# Shaping a nanobody against L-rhamnose mutarotase

The target is L-rhamnose mutarotase from Thermoplasmata: MRYAFHLRLKEGSEEEYTRRHKNVWPEMLDLLKRAGIRNYSIFIDGTDVFGYWECDNPSATLSAINNSEINSKWQTFMSDIIITPPAERTGTGMDEVFYLP

The starting binder is a nanobody: EVQLVESGGGLVQPGGSLTLSCAASGFDLRFNPMAWYRQAPGKKRELVAGITQAGPTYYMDSVKGRFTISRDNAKNSVYLQMNSLRAEDTAVYYCATIYYFFWQWITLGDEPNLWGQGTLVTVSS

Here is the predicted structure of the unmutated complex.
């Protein structure tokens, strides 16, 4: 599975978002690797954040992450600067319109 | 075997209330985010509310302040309290597993074992 997402930051949180991602907790990095996340990149333009990641077994990967306390702590830690996405964007992520292997 | 069983639907007057229940078996709700979806006739299935283990809750805009999602880990159950019901809330309501990652509520296709059979809510005079 290839998954792309878009997030909005609260105004003025851009530098803080970048700083936190330069210092991702080692346990969070280990979880992402053990869960099978690959080719994970995050890009920022103003308050717009775009991310991309891959995995081979999406249900196993997402279950492992959702069942981890370190992921819950990371989400809480980041929640003060991220705007919750609107309802119409839930459940799908961004559509892929081109792929070159 | 994994099962999700919805109950509590029925006929109710506008402005009335219902509580929907979702009992899970063969599956631990403590470690998996859960959601309520609804589908009105001729409409797409839509995410109504979601609840995580320790993270945020989600509500669609049209139900905020009227509906409350909750869970009881001891009973392995999820609930949807629906207040101030309107005719547009008429639908079949489904309990489902969902994933929450990077502030995204992620649904992985139509996996039949991860959906209940639904409970009908009719709001009519």
């Amino acid at each position: 599975m290839r998954y792309a997402f878009h997030l909005r930051l609260k105004e003025g949180s851009e530098e803080e978002y970048t700083r936190r991602h330069k210092n991702v907790w080692p346990e969070m990095l280990d979880l992402l690797k053990r869960a099978g996340i690959r080719n994970y990149s995050i890009f920022i333009d103003g308050t717009d954040v775009f991310g991309y990641w891959e995995c081979d077994n999406p249900s196993a990967t997402l279950s492992a992450i959702n069942n981890s306390e370190i992921n819950s702590k990371w989400q809480t830690f980041m929640s003060d600067i991220i705007i919750t996405p609107p309802a119409e964007r839930t459940g799908t992520g961004m559509d892929e319109v081109f792929y070159l292997p | 075997e994994v099962q999700l069983v919805e109950s509590g639907g029925g006929l109710v007057q506008p402005g009335g209330s219902l509580t929907l229940s979702c009992a899970a078996s063969g599956f631990d709700l403590r470690f998996n985010p859960m959601a309520w979806y609804r589908q009105a006739p001729g409409k797409k299935r839509e995410l109504v509310a979601g609840i995580t283990q320790a993270g945020p809750t989600y509500y669609m805009d049209s139900v905020k302040g009227r509906f409350t999602i909750s869970r009881d880990n001891a009973k392995n159950s999820v609930y949807l309290q629906m207040n101030s019901l309107r005719a547009e809330d008429t639908a079949v309501y489904y309990c489902a597993t969902i994933y929450y990652f990077f502030w995204q509520w992620i649904t992985l296709g139509d996996e039949p074992n991860l959906w209940g059979q639904g409970t009908l809510v009719t709001v009519s005079s």

The site combines target strands bearing Tyr3, Phe5 and Leu7, helices bearing Leu62, Asn66 and Gln75, and a loop around Gly91. The nanobody has three binding loops, CDR1 to CDR3. Numbering is sequential along each chain, and every substitution is in the binder. All structures here are modeled, so every effect on binding is a prediction. Each design is built from and compared with the reference, the best design so far.

## CDR3 and neighboring CDR1

Q: What happens with Trp103 to Phe and Ile106 to Phe, both in CDR3?

A: Predicted affinity falls. Binder Trp103 lies against target Leu7, Gln75, Met78, Ile82 and Pro85, while Ile106 meets target Tyr3 and Leu62. A smaller ring may underfill the first spot, or a bulkier side chain crowd the second, but this design cannot be placed reliably.

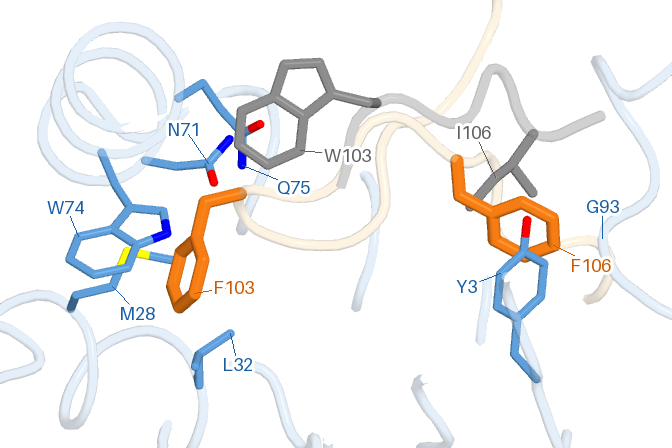
Trp103 to Phe and Ile106 to Phe are overlaid on the reference pose, with old side chains gray, new ones orange, and target residues, including Tyr3 and Gln75, blue. These views use one predicted model apiece and draw its polar contacts as dashes; a bond that most other predictions lack is treated as absent in the text.

Q: How does Asn32 to Tyr in CDR1 fare?

A: It underperforms in silico. Binder Asn32 only grazes target Ser63 and Asn67, and the new pose is uncertain. Lost contacts explain little, though a large ring might disturb the loop.

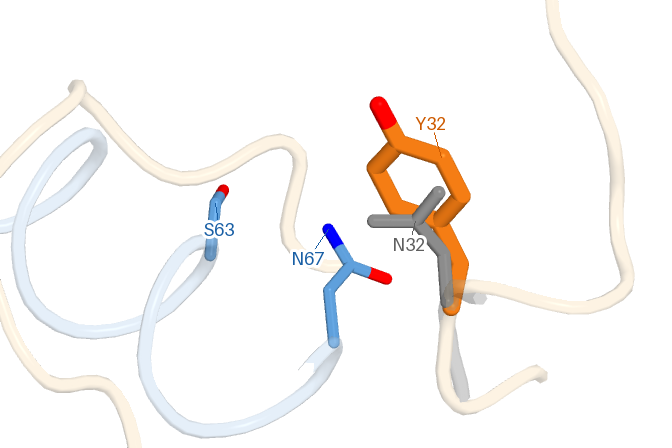
Asn32 to Tyr is overlaid on the reference pose beside target Ser63 and Asn67.

Q: What about Asn32 to Arg with Tyr100 to Pro in CDR3?

A: Predicted affinity falls steeply. The backbone of binder Tyr100 hydrogen-bonds to target Asn66. Proline restricts the backbone and lacks an amide hydrogen, so it could spoil that arrangement. No dependable pose emerges, and the bulky arginine may also contribute.

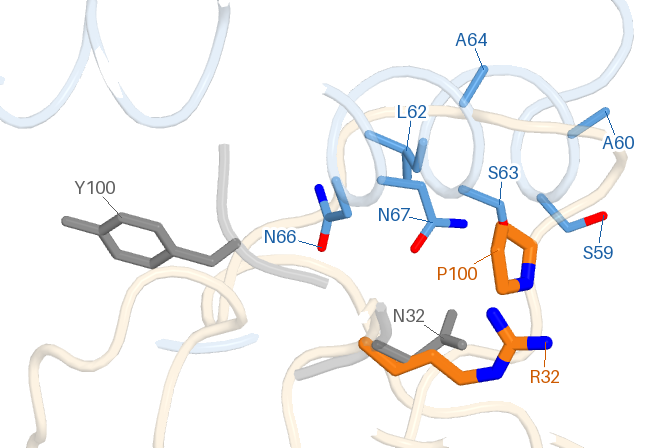
Asn32 to Arg and Tyr100 to Pro are overlaid on the reference pose near target Ser63, Asn66 and Asn67.

Q: What follows from Tyr99 to Phe and Trp105 to Tyr in CDR3?

A: The design is expected to be a weaker binder. In the reference, Tyr99 rests on target Leu62 and Ser63, and Trp105 shares a backbone hydrogen bond with target Gly91. Both positions stay aromatic, yet the pose becomes uncertain, and the two effects cannot be separated.

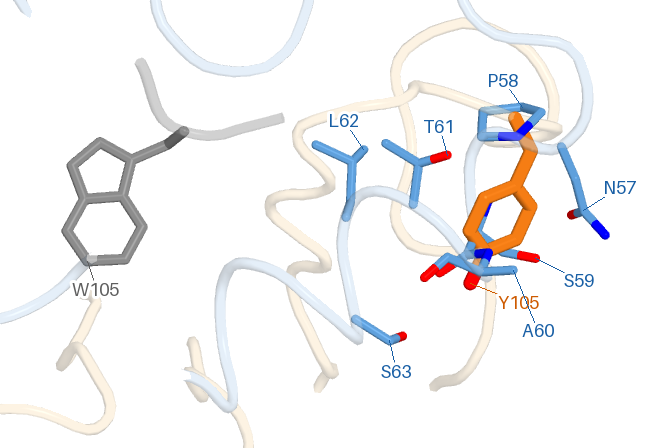
Trp105 to Tyr is overlaid on the reference pose, with target Pro58, Ser59 and Leu62.

Q: And Trp105 to Asn alone?

A: Predicted affinity falls. Asparagine could in principle make the same backbone bond to target Gly91, but the model finds no convincing placement. Perhaps tryptophan's large ring helps hold the loop in shape.

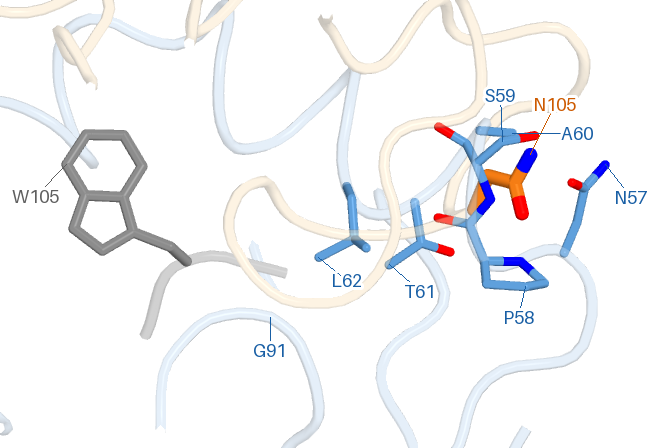
Trp105 to Asn is overlaid on the reference pose, with target Leu62 and Gly91.

Q: How do Phe31 to Tyr in CDR1 and Gln104 to Arg in CDR3 compare?

A: The pair underperforms in silico. Binder Phe31 touches target Asn67, while Gln104 lies against target Phe5 and hydrogen-bonds to the backbone of target His6. Long, charged arginine may fit this strand poorly, although the pose is unresolved and neither substitution is isolated.

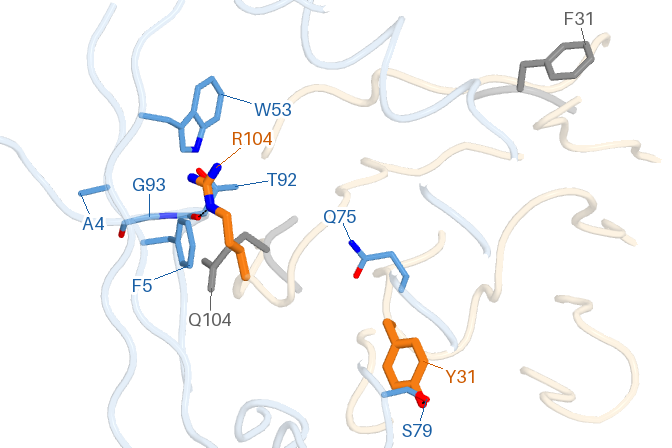
Gln104 to Arg and Phe31 to Tyr appear with target Phe5, Trp53 and Gln75.

Q: What does Tyr99 to Leu do?

A: A weaker binder is expected. Leucine is hydrophobic but lacks the flat ring that covers target Leu62 and Ser63. Shape may therefore matter, though there is no trustworthy new pose to confirm it.

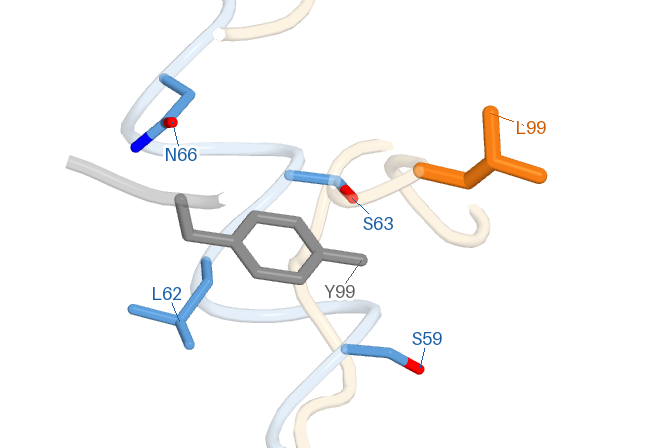
Tyr99 to Leu is overlaid on the reference pose beside target Leu62 and Ser63.

Q: What about Trp103 to Met?

A: Predicted affinity falls, and the start remains the reference. Flexible methionine probably cannot replace a broad ring across target Leu7, Met78, Ile82 and Pro85. Its own contacts are uncertain.

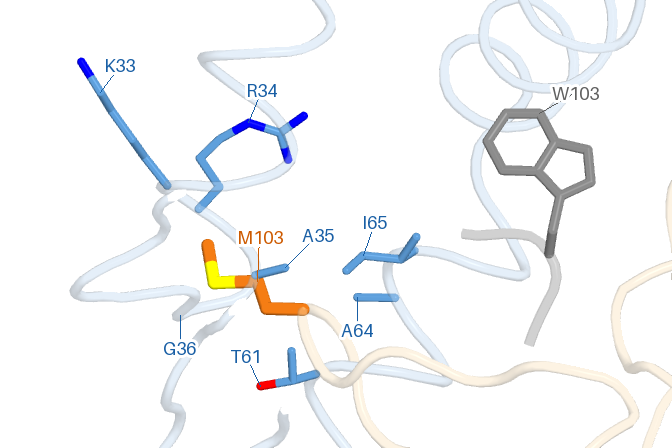
Trp103 to Met is overlaid on the reference pose, with target Thr61, Ala64 and Ile65.

## CDR2 and CDR3 along the target's helices and strands

Q: What comes of Pro56 to Phe in CDR2 and Pro112 to Tyr in CDR3?

A: Predicted affinity rises, and this design becomes the reference. Neither proline touches the target consistently, whereas Phe56 reaches target Gln75 and Thr76, and Tyr112 reaches target Ser59. The rings plausibly help by covering more helical surface, though their shares are unknown. Among other shifts, binder Tyr100 gains a hydrogen bond to target Gln75, and binder Trp103 loses contact with target Leu7.

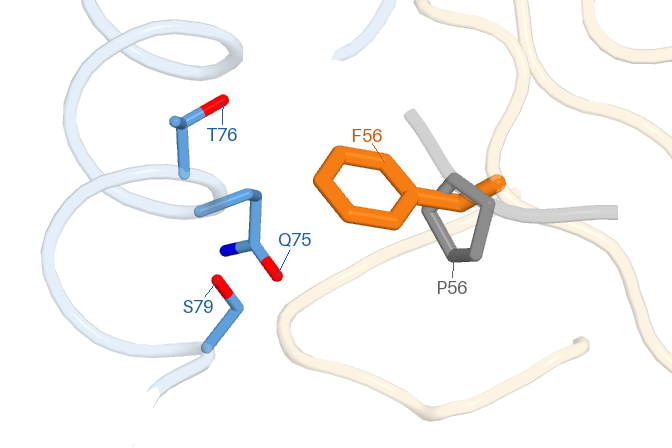
Pro56 to Phe appears with target Gln75, Thr76 and Ser79.

Q: How does Phe102 to Glu in CDR3 fare?

A: It outperforms the reference in silico and is carried forward. Binder Phe102 sits against target Met28, Tyr40 and Trp74. Glutamate instead lies against target Phe5 and Tyr40 and hydrogen-bonds to that tyrosine, suggesting that this aromatic patch rewards a polar partner. Binder Trp103 regains target Leu7 and binder Phe31 regains target Asn67, although hydrogen bonds to target Gln75 and Ala87 are lost.

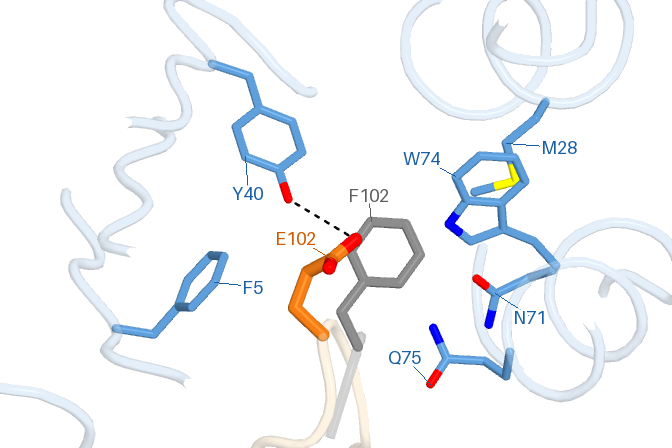
Phe102 to Glu appears with target Phe5, Met28, Tyr40 and Trp74.

Q: What happens with Tyr99 to Gln and Leu108 to Val in CDR3?

A: The design is expected to be a much weaker binder. Binder Gln99 keeps target Leu62 and hydrogen-bonds to target Asn66, but gives up the ring's contacts with target Ser59 and Ser63. Binder Leu108 spans target Met1, Pro58, Ser59 and Leu62, whereas the shorter valine makes no lasting contact. The new bond apparently cannot repay the combined loss of packing.

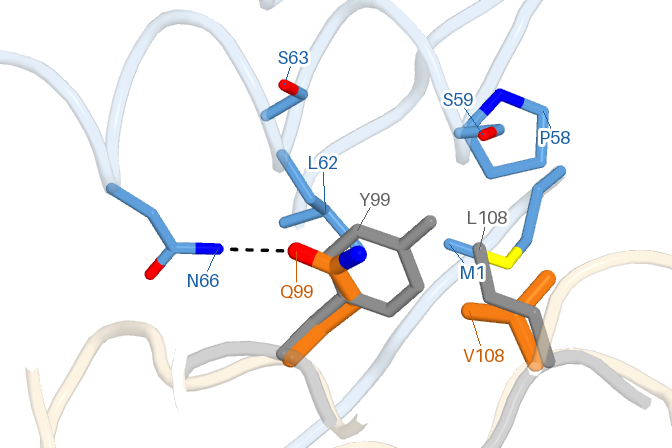
Tyr99 to Gln and Leu108 to Val appear with target Met1, Pro58, Leu62 and Asn66.

Q: And Trp105 to Gln?

A: Predicted affinity falls sharply. Binder Trp105 now leans on target Thr90, and the glutamine design has no reliable pose. As with asparagine, a small amide seems a poor substitute for the ring.

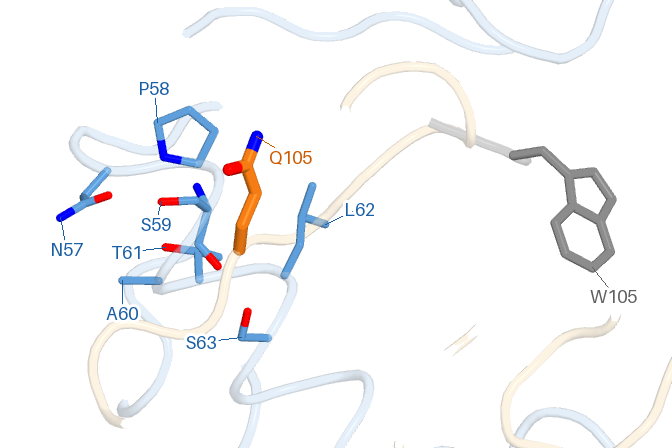
Trp105 to Gln is overlaid on the reference pose, with target Pro58, Ser59 and Leu62.

Q: What results from Tyr58 to Gly in CDR2 with Tyr99 to Phe?

A: Predicted affinity rises greatly, and both substitutions enter the reference. Glycine nearly gives up the tyrosine's contact with target Ala87, which binder framework residue Leu47 now meets. Binder Phe99 keeps target Ser59 and Leu62 but loses Ser63. Binder Gln53 gains a hydrogen bond to target Asn67, and binder Phe56 extends to target Ser72. Removing bulk may let CDR2 settle closer, but neither substitution is tested alone.

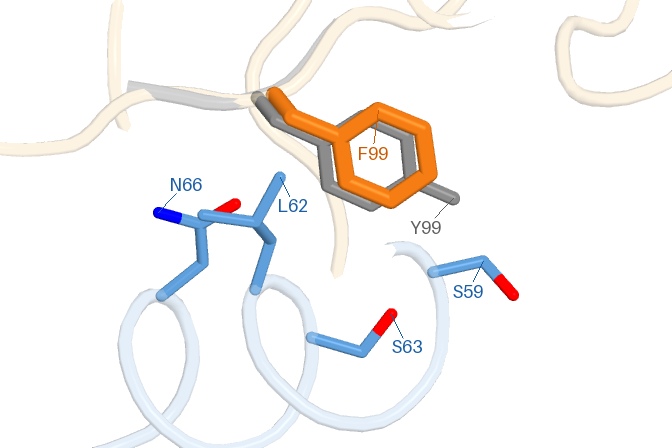
Tyr99 to Phe appears with target Ser59, Leu62 and Ser63.

## The edges and center of the interface

Q: What does Phe31 to Gln do in CDR1?

A: Predicted affinity is essentially unchanged, so the reference keeps Phe31. Either side chain only brushes target Asn67, which suggests that this position now contributes little.

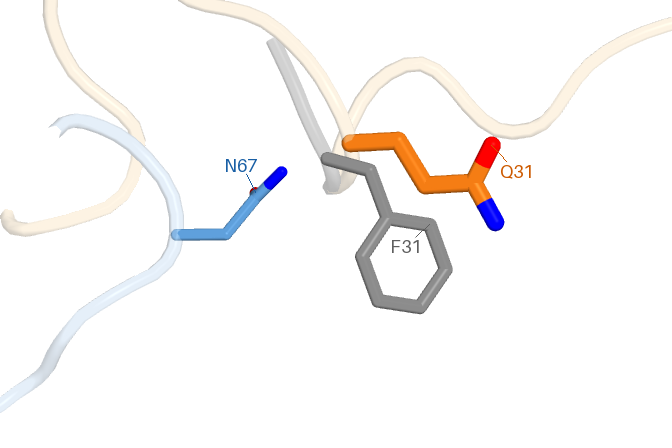
Phe31 to Gln appears beside target Asn67.

Q: What about Trp103 to Leu with Thr107 to Asp in CDR3?

A: The design underperforms by a wide margin in silico. Binder Leu103 makes a backbone hydrogen bond to target Gln75 but loses tryptophan's broad packing. Binder Asp107 engages target Gly91 and Thr92 more closely than threonine does, including a backbone bond to Gly91. The pose shifts, and binder Phe56 leaves target Ser72 and Gln75. Losing the large ring is a plausible cause, given the methionine result, though aspartate may share responsibility.

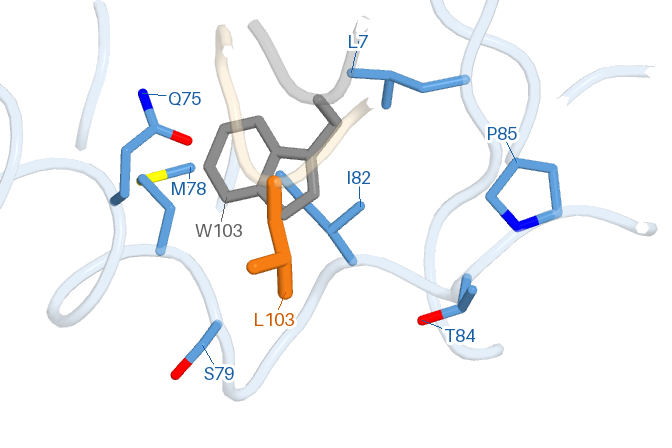
Trp103 to Leu appears with target Leu7, Gln75, Met78 and Ile82.

Q: How do Tyr59 to Met in CDR2 and Phe99 to Val compare?

A: A much weaker binder is expected. Binder Tyr59 shares a backbone hydrogen bond with target Ala87, while methionine merely skims target Ala87 and Glu88. Binder Val99 keeps target Leu62 and trades target Ser59 for Asn66. CDR3 gains some contacts, but binder Gln53 and Phe56 lose others, so the pair may unseat CDR2.

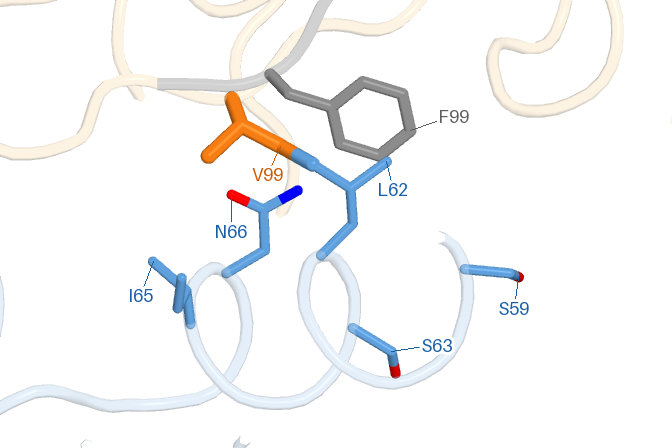
Phe99 to Val appears with target Ser59, Leu62 and Asn66.

Q: What follows from Gln104 to Ser?

A: Predicted affinity falls a long way. Binder Gln104 fits against target Tyr3, Phe5 and Thr90. Serine is probably too short to span them, though its placement is uncertain.

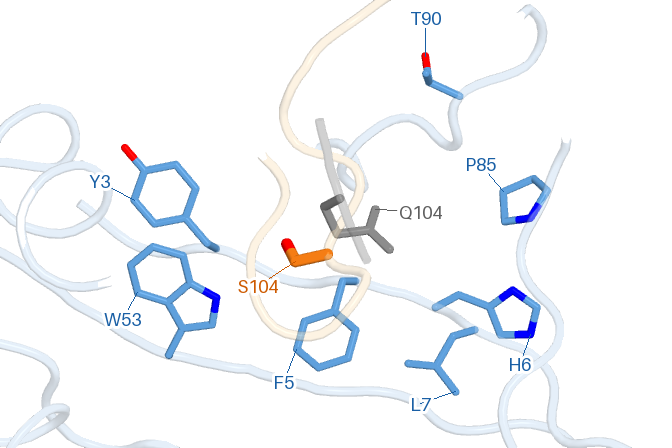
Gln104 to Ser appears with target Tyr3, Phe5 and Thr90.

## The whole interface

The best design carries Pro56 to Phe, Tyr58 to Gly, Tyr99 to Phe, Phe102 to Glu and Pro112 to Tyr. Its interface is modeled with confidence, and it is expected to be a far stronger binder than the start.

Its sequence is: EVQLVESGGGLVQPGGSLTLSCAASGFDLRFNPMAWYRQAPGKKRELVAGITQAGFTGYMDSVKGRFTISRDNAKNSVYLQMNSLRAEDTAVYYCATIFYFEWQWITLGDEYNLWGQGTLVTVSS

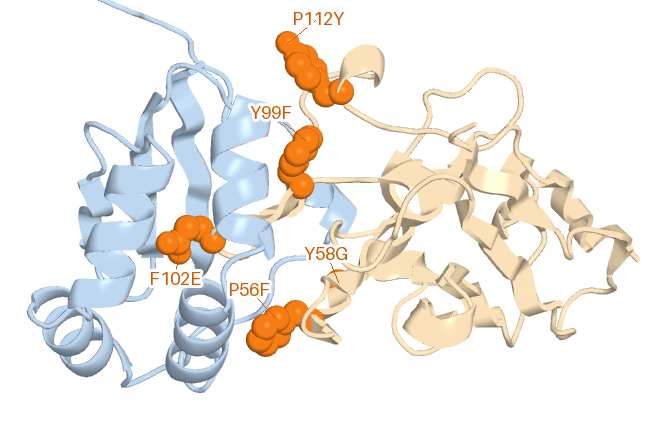
The final complex shows the target in pale blue and the binder in pale orange, with substituted side chains as orange spheres.

The predictions favor an interface carried by CDR3. They prefer tryptophan at binder position 103, against the hydrophobic patch around target Met78, and at 105, beside the target's Gly91 loop. Binder position 102 suits glutamate, which can hydrogen-bond to target Tyr40, and 104 suits glutamine's reach. An aromatic ring at binder position 99 joins the hydrophobic Phe101, Ile106 and Leu108 around target Leu62.

At the binder's edges, the predictions favor rings at 56 and 112 and glycine at 58, each supported only as part of a pair. They argue against shrinking 103, 104 or 105, removing the ring at 99, or placing a bulky residue at 32. Proline at 100, valine at 108 and methionine at 59 also look unfavorable, though that evidence comes only from paired substitutions.